# A minibinder at the surface of PhiA

The target, cell wall protein PhiA from Pleosporineae: MQFTTTFIAAAAAAFVSASPIAQADVAAPIKAGEIFSLMTIRSGSDFQYSSVQAKQSSFTINAPSQNASCAGETNSATFFLSEEGELFLNTAKPSQQAFMDRSGMGQGKLGYTTGAQPAVKNAERTGFTLDANNNLVIKSGEQSTGFVACPNALGGGYSVWVAGSLLPGGNVGCLGFTARAVKAENPVYCSYSQ

The starting binder, 83 residues long: MEKLIEKLKKELLPEQLKFFEYMIDFFYEEDPKFGKKIVRYLEKPKEVPEEFLKKFFKGSGYEYTDQLQALNNVVKILKEIKK

Structure prediction before any mutation:
């Protein structure tokens, strides 16, 4: 009776190369605390490859100006996520934190508070996450929710809403879009308008 | 208020009417005098002064211009009906 047991563990060398994924239009995952902009993706729209802006405690696309006070020239917003799925604007003090209001009054409104300012009664401050393609989504269990851009915002451009309501805030002609996080290599601190 | 809703049912999309009714109910629940004031302006019809909403929403976290835009759309419709 002969027992010859040779087990050679194959070395699973790091075959994962960041190069093919980065070169194939899939950027490396953005980690909590890293600063990113949100590129807007909707083929055929006039905001294809635009950036999400923060203006007047709300979020816009293609508004003429954010009216932000920034450390350098910019007309778009930068963000970071906490490990708890909280979305922050890249600010100096005081902090500015996003919320969403999916109640019947808010209808998916996306806003931000400054400093110790209280949010609206039904505000949700968590659930913000990046998917495998660095797209910002709202996660609730297994469900993911995206965003819509509603035309004719006061002050110009589009207002940004969490998808769900057919006519958010009574707006007609809203378009679904993808908000893709793009890592900001040289981010600019701003104090966004209220 | 019932006569106002009857007029608006013919002019607003169902979801716009639903939001309008929700917004008015919200105003009444938070401040009945404010709710009555807003409805009075709509019944004339007359545009609601921006400072009314700015003051009402002060410190709430709401950005009031979405509500102002929705109310002004209703006033515009009601003025067209009155012609």
């Amino acid at each position: 009776m002969q027992f010859t047991t040779t087990f050679i563990a194959a070395a699973a060398a790091a075959f994962v190369s960041a190069s093919p994924i980065a070169q194939a239009d899939v950027a490396a995952p953005i980690k909590a605390g890293e600063i990113f902009s949100l590129m807007t993706i909707r083929s055929g729209s006039d905001f294809q490859y635009s950036s999400v802006q923060a203006k007047q405690s709300s979020f816009t696309i293609n508004a003429p100006s954010q009216n932000a006070s920034c450390a350098g020239e910019t007309n778009s917003a930068t963000f970071f996520l906490s490990e708890e799925g909280e979305l922050f604007l890249n600010t100096a003090k005081p902090s500015q934190q996003a919320f969403m209001d999916r109640s019947g009054m808010g209808q998916g409104k996306l806003g931000y508070t400054t400093g110790a300012q209280p949010a609206v009664k039904n505000a949700e401050r968590t659930g913000f996450t990046l998917d495998a393609n660095n797209n910002l989504v709202i996660k609730s269990g297994e469900q993911s929710t995206g965003f819509v851009a509603c035309p004719n915002a006061l002050g110009g451009g589009y207002s940004v809403w969490v998808a769900g309501s057919l006519l958010p805030g009574g707006n007609v002609g809203c378009l679904g879009f993808t908000a893709r996080a793009v890592k900001a290599e040289n981010p600019v601190y701003c104090s966004y308008s209220q | 208020m019932e006569k106002l809703i009857e007029k608006l049912k013919k002019e607003l999309l169902p979801e716009q009417l639903k939001f309008f009714e929700y917004m008015i109910d919200f105003f009444y629940e938070e401040d009945p005098k404010f709710g009555k004031k807003i409805v009075r302006y709509l019944e004339k019809p007359k545009e609601v002064p921006e400072e009314f909403l700015k003051k009402f929403f002060k410190g709430s976290g709401y950005e009031y211009t979405d509500q102002l835009q929705a109310l002004n759309n209703v006033v515009k419709i009601l003025k067209e009906i009155k012609k």

The site combines target strands bearing Phe99, Lys109 and Trp161 with loops bearing Met105, Pro118, Leu154 and the stretch from Leu166 to Val172. The binder meets it mainly through helices 2 and 5 and the loop after helix 4. Every structure and effect described here comes from computation, not measurement. Each step makes substitutions in the best design so far, called the reference.

## Helix 5 and its surroundings

Problem: What is the net effect of A70H on binding?

Solution: Essentially none is predicted, so the reference stays. Ala70 in binder helix 5 grazes target Gly169, and histidine adds only a faint contact with Gly170.

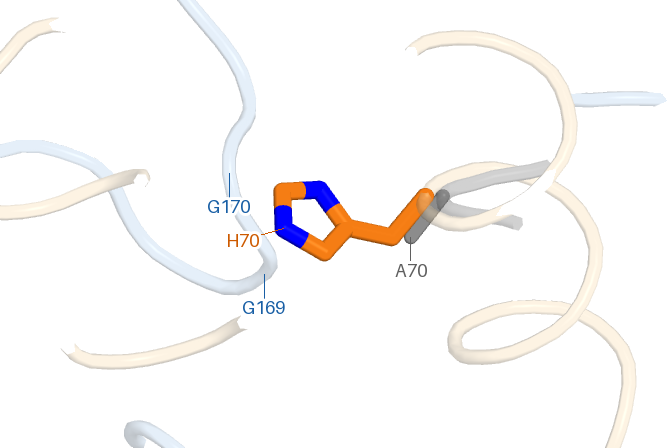
A70H near target Gly169 and Gly170, with the old side chain gray, the new one orange and target residues blue. Each close-up shows one of several predicted models, with close polar atoms joined by dashes; the discussion ignores those that don't recur across predictions.

Problem: Would N73R loosen the binder's grip?

Solution: No, the predicted grip tightens greatly, and N73R is kept. Asn73 in binder helix 5 has no steady contact, whereas arginine hydrogen-bonds to the backbone of target Gly169 and rests against Gly170. Its length probably lets it reach backbone that the glycines leave exposed.

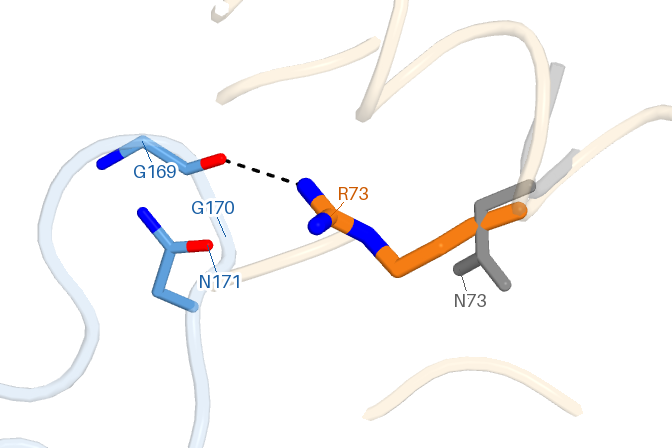
N73R near target Gly169, Gly170 and Asn171.

Problem: Does L17F/E21K/E63S give the target a stronger partner?

Solution: No, a far weaker one is predicted, and the reference stays. Binder Leu17 and Glu21 have no steady contacts, but loop residue Glu63 touches target Ser57 and Ser58 and forms a salt bridge with Lys109. Losing that charge may matter, though the variant cannot be placed reliably and no substitution is isolated.

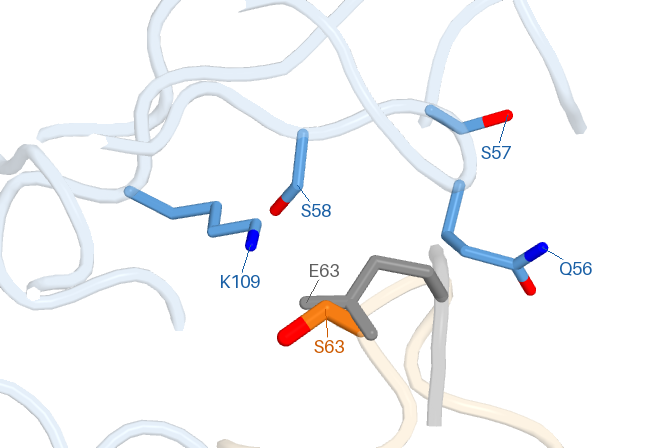
E63S near target Gln56, Ser57, Ser58 and Lys109.

Problem: Is G59N any cause for concern?

Solution: Yes, binding is predicted to worsen, so glycine stays. Gly59 in binder helix 4 brushes target Pro118, while asparagine finds no lasting partner. Packing grows around target Met105 but is lost at Ser57, Lys109 and Leu154, suggesting an unfavorable rearrangement.

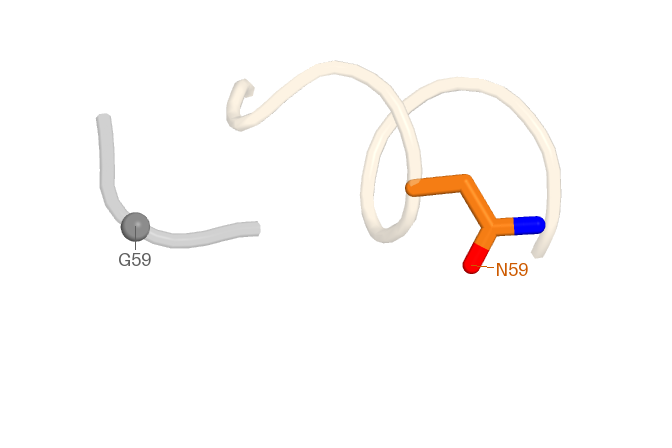
G59N, with the old binder laid onto the new pose.

Problem: Does D66T push affinity up or down?

Solution: Neither, by prediction, and the reference keeps aspartate. In binder helix 5, threonine preserves Asp66's contact with target Trp161 but gives up its packing and salt bridge with Lys109. Binder Tyr64 gains a hydrogen bond to target Gln56 as binder Tyr62 loses one to target Asp101, so the changes may offset each other.

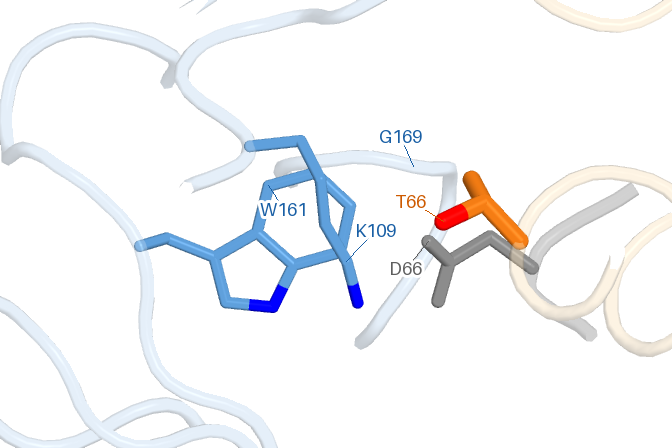
D66T near target Lys109, Trp161 and Gly169.

## The target's Met105 and Gly170 loops

Problem: What does L13F/Q16S/G59S do to binding overall?

Solution: It brings a large predicted loss and is dropped. In the reference, binder Leu13 lies against target Leu167, binder Gln16 hydrogen-bonds to target Gly170, and binder Gly59 skims target Pro118. Serine may be too short to replace the glutamine, but with three substitutions and no dependable pose, the cause stays open.

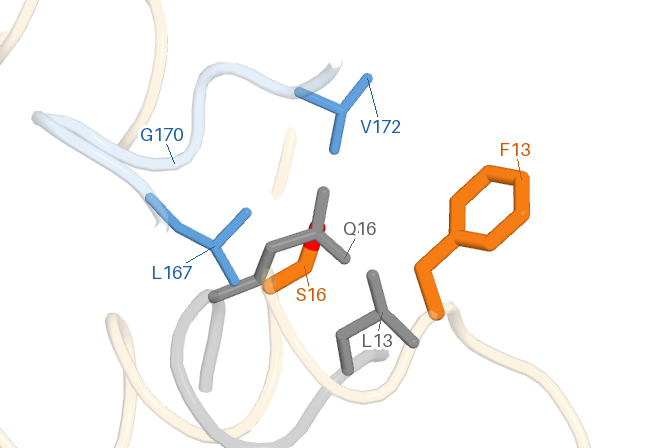
Q16S and L13F near target Leu167, Gly170 and Val172.

Problem: Would the M23Y variant lose its hold?

Solution: Yes, its modelled hold loosens sharply, so methionine stays. Met23 in binder helix 2 only grazes target Met105. A rigid, bulkier ring may not fit there, though the variant's placement is too uncertain to tell.

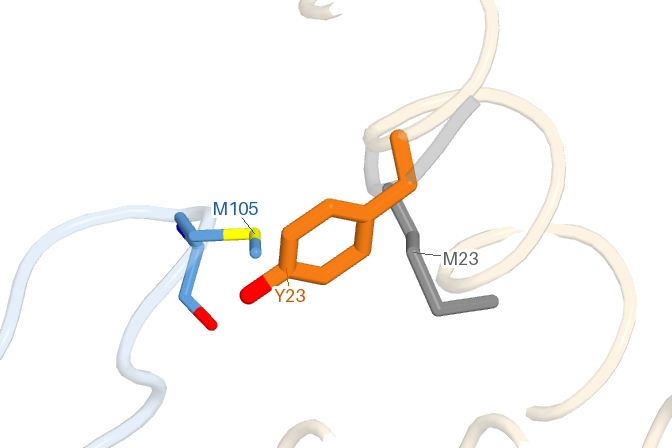
M23Y near target Met105, with the variant laid onto the earlier design's pose.

Problem: Does A70H make a stronger partner of the current reference?

Solution: Yes, a stronger one is predicted, and A70H is carried forward. As before, histidine lightly touches target Gly169 and Gly170, where alanine reaches only Gly169. Contacts with target Ser57 and Leu154 are lost elsewhere, which does not explain the gain. Binder Arg73 is the only sequence difference from the first step, so the benefit seems to depend on it.

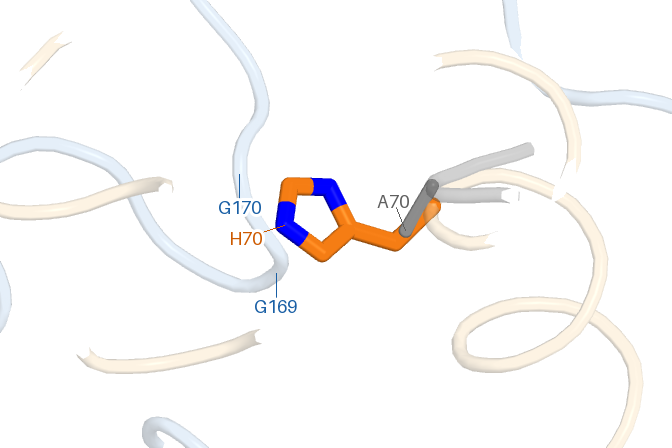
A70H near target Gly169 and Gly170.

Problem: Should Q16N be a worry?

Solution: Yes, predicted binding is far worse, and glutamine stays. Gln16 in binder helix 2 hydrogen-bonds to the backbone of target Gly170. Asparagine touches target Leu167 and Gly170 but lacks that bond, probably because its amide sits on a chain one carbon shorter.

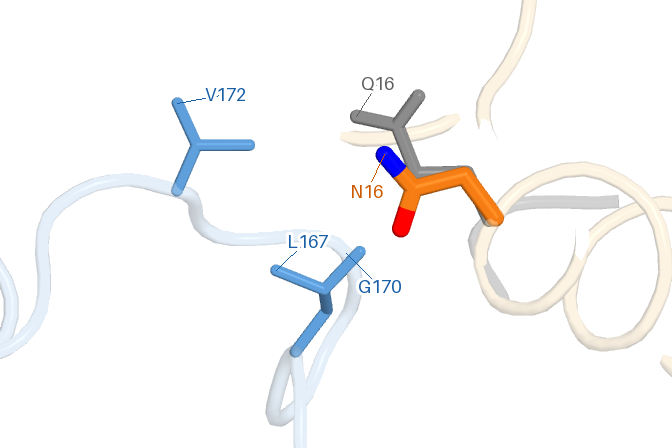
Q16N near target Leu167, Gly170 and Val172.

Problem: Which way does F19S move affinity?

Solution: Far down, by prediction, so it is dropped. Phe19 in binder helix 2 nestles against target Met105, Gln107 and Gly169. Serine instead hydrogen-bonds to Gln107 and the Gly170 backbone, which apparently cannot repay the loss of the ring's broad surface.

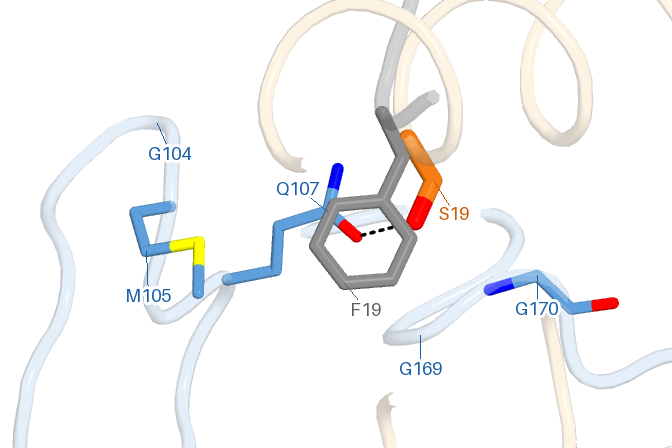
F19S near target Met105, Gln107, Gly169 and Gly170.

## The binder's loop after helix 4 and the flanking helices

Problem: What is the net effect of F19Y/S60R/E63P?

Solution: A large predicted gain in binding, and all three join the reference. Binder Glu63 has no steady contact by now, whereas proline sits against target Ser57, Ser58, Phe99, Lys109 and Gly111. Binder Tyr19 keeps the ring's contacts with target Gln107 and Gly169, though not Met105. Binder Arg60, like serine, only skims target Pro118 to Val120.

Elsewhere, binder Tyr62 gains packing with target Phe99 and Asp101, and the backbone of binder Lys58 bonds to target Gln117, while some packing at target Leu154 and Gly170 is lost. Proline may brace the loop against the strands, but this step cannot apportion credit.

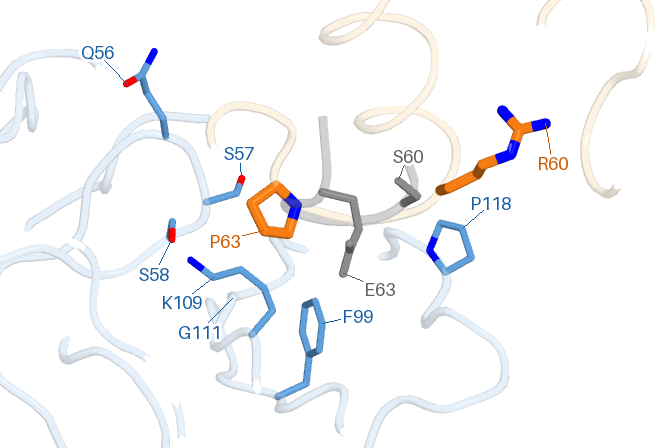
E63P and S60R near target Ser57, Ser58, Phe99, Lys109, Gly111 and Pro118.

Problem: Would F26L/R60Y/D66I cost the binder its grip?

Solution: Yes, the predicted grip is far looser, and the reference stays. The substitutions replace binder Phe26's ring against target Met105, binder Arg60 near target Pro118, and binder Asp66's charge opposite target Lys109. No trustworthy pose emerges, and any of the three could contribute.

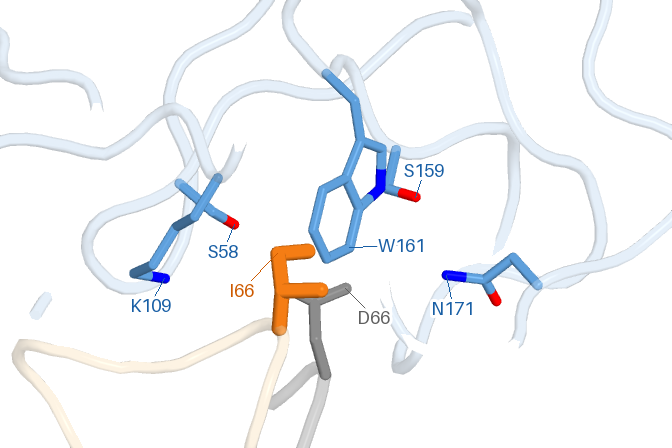
D66I near target Ser58, Lys109 and Trp161.

Problem: Does G61F offer the target a stronger partner?

Solution: No, a much weaker one is predicted, so glycine stays. Gly61 in the binder loop lies lightly against target Phe99, Thr113, Gln117 and Pro118. Phenylalanine makes no stable contact, and the binder shifts, gaining contacts with target Met105 but losing others with Phe99, Asp101 and Gln117. There is probably no room for a ring.

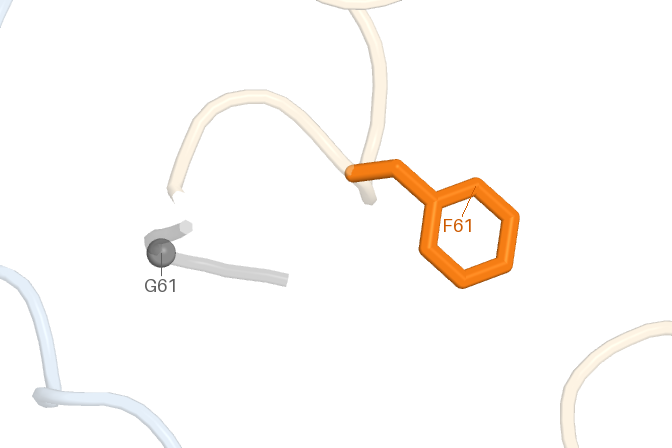
G61F, with the old binder laid onto the new pose.

Problem: Is there reason to worry about R60M?

Solution: Yes, binding is predicted to fall steeply, and arginine stays. Arg60 in binder helix 4 merely brushes target Pro118, Ala119 and Val120, and the variant has no reliable placement. These contacts do not explain the loss, though the position may prefer a polar side chain.

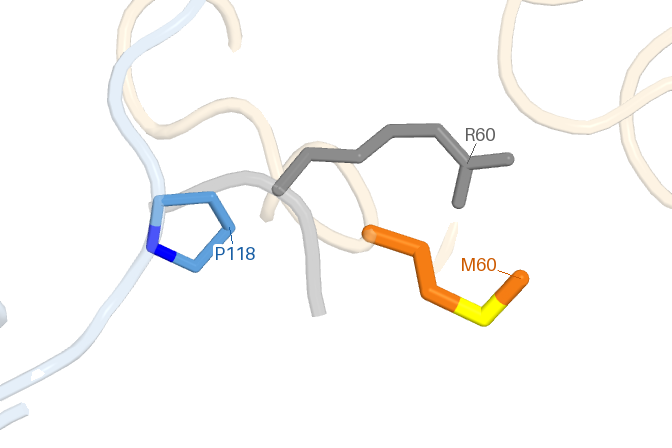
R60M near target Pro118, with the variant laid onto the earlier design's pose.

Problem: Does P63S raise or lower affinity?

Solution: It lowers predicted affinity, so proline stays. Serine trades the binder ring's packing across the target strands for hydrogen bonds to target Ser58 and the Gln56 backbone. Binder Lys58 also loses its bond to target Gln117, consistent with proline shaping the surrounding loop.

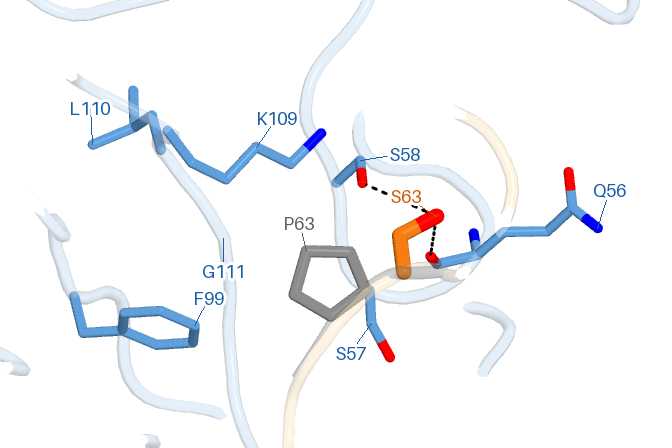
P63S near target Gln56, Ser57, Ser58, Phe99 and Lys109.

Problem: On balance, how does L13W/Y19N/K54S affect binding?

Solution: A large loss is predicted, and the reference stands. Binder Trp13 still meets target Leu167, binder Asn19 still meets target Gln107 and Gly169, and binder Ser54 loses lysine's faint contact with target Gln194. The bond to target Gln117 also goes. Removing the ring may hurt, as with F19S, but the effects cannot be separated.

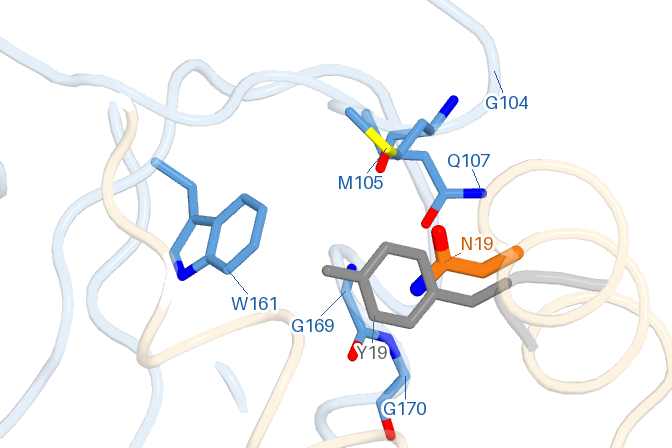
Y19N near target Met105, Gln107, Gly169 and Gly170.

## The whole interface

The best design carries F19Y/S60R/E63P/A70H/N73R and is predicted to bind far better than the start.

Its sequence: MEKLIEKLKKELLPEQLKYFEYMIDFFYEEDPKFGKKIVRYLEKPKEVPEEFLKKFFKGRGYPYTDQLQHLNRVVKILKEIKK

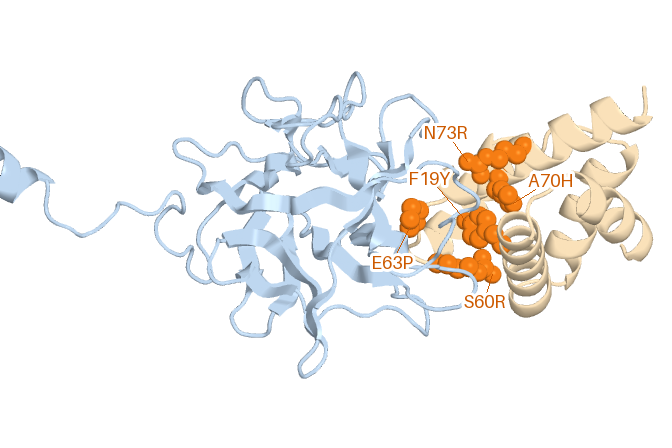
The final complex, with the target pale blue, the binder pale orange and side chains that differ from the start as orange spheres.

Along the target's Gly169 and Gly170, the predictions favor long polar side chains that reach backbone, namely binder Gln16 and Arg73, with His70 helping once Arg73 is present. Beside target Gln107, they favor an aromatic ring at binder position 19. Against the target strands, they favor a close-fitting binder loop with Gly61 and Pro63, in which Tyr62 packs widely but is never varied. The salt bridge from binder Asp66 appears dispensable in the one background where it is replaced alone.

On the binder, the predictions disfavor shortening Gln16, trading ring packing at 19 or 63 for serine's hydrogen bonds, adding bulk at Met23, Gly59 or Gly61, and replacing Arg60 with methionine, even though those last four residues make only light contact with PhiA.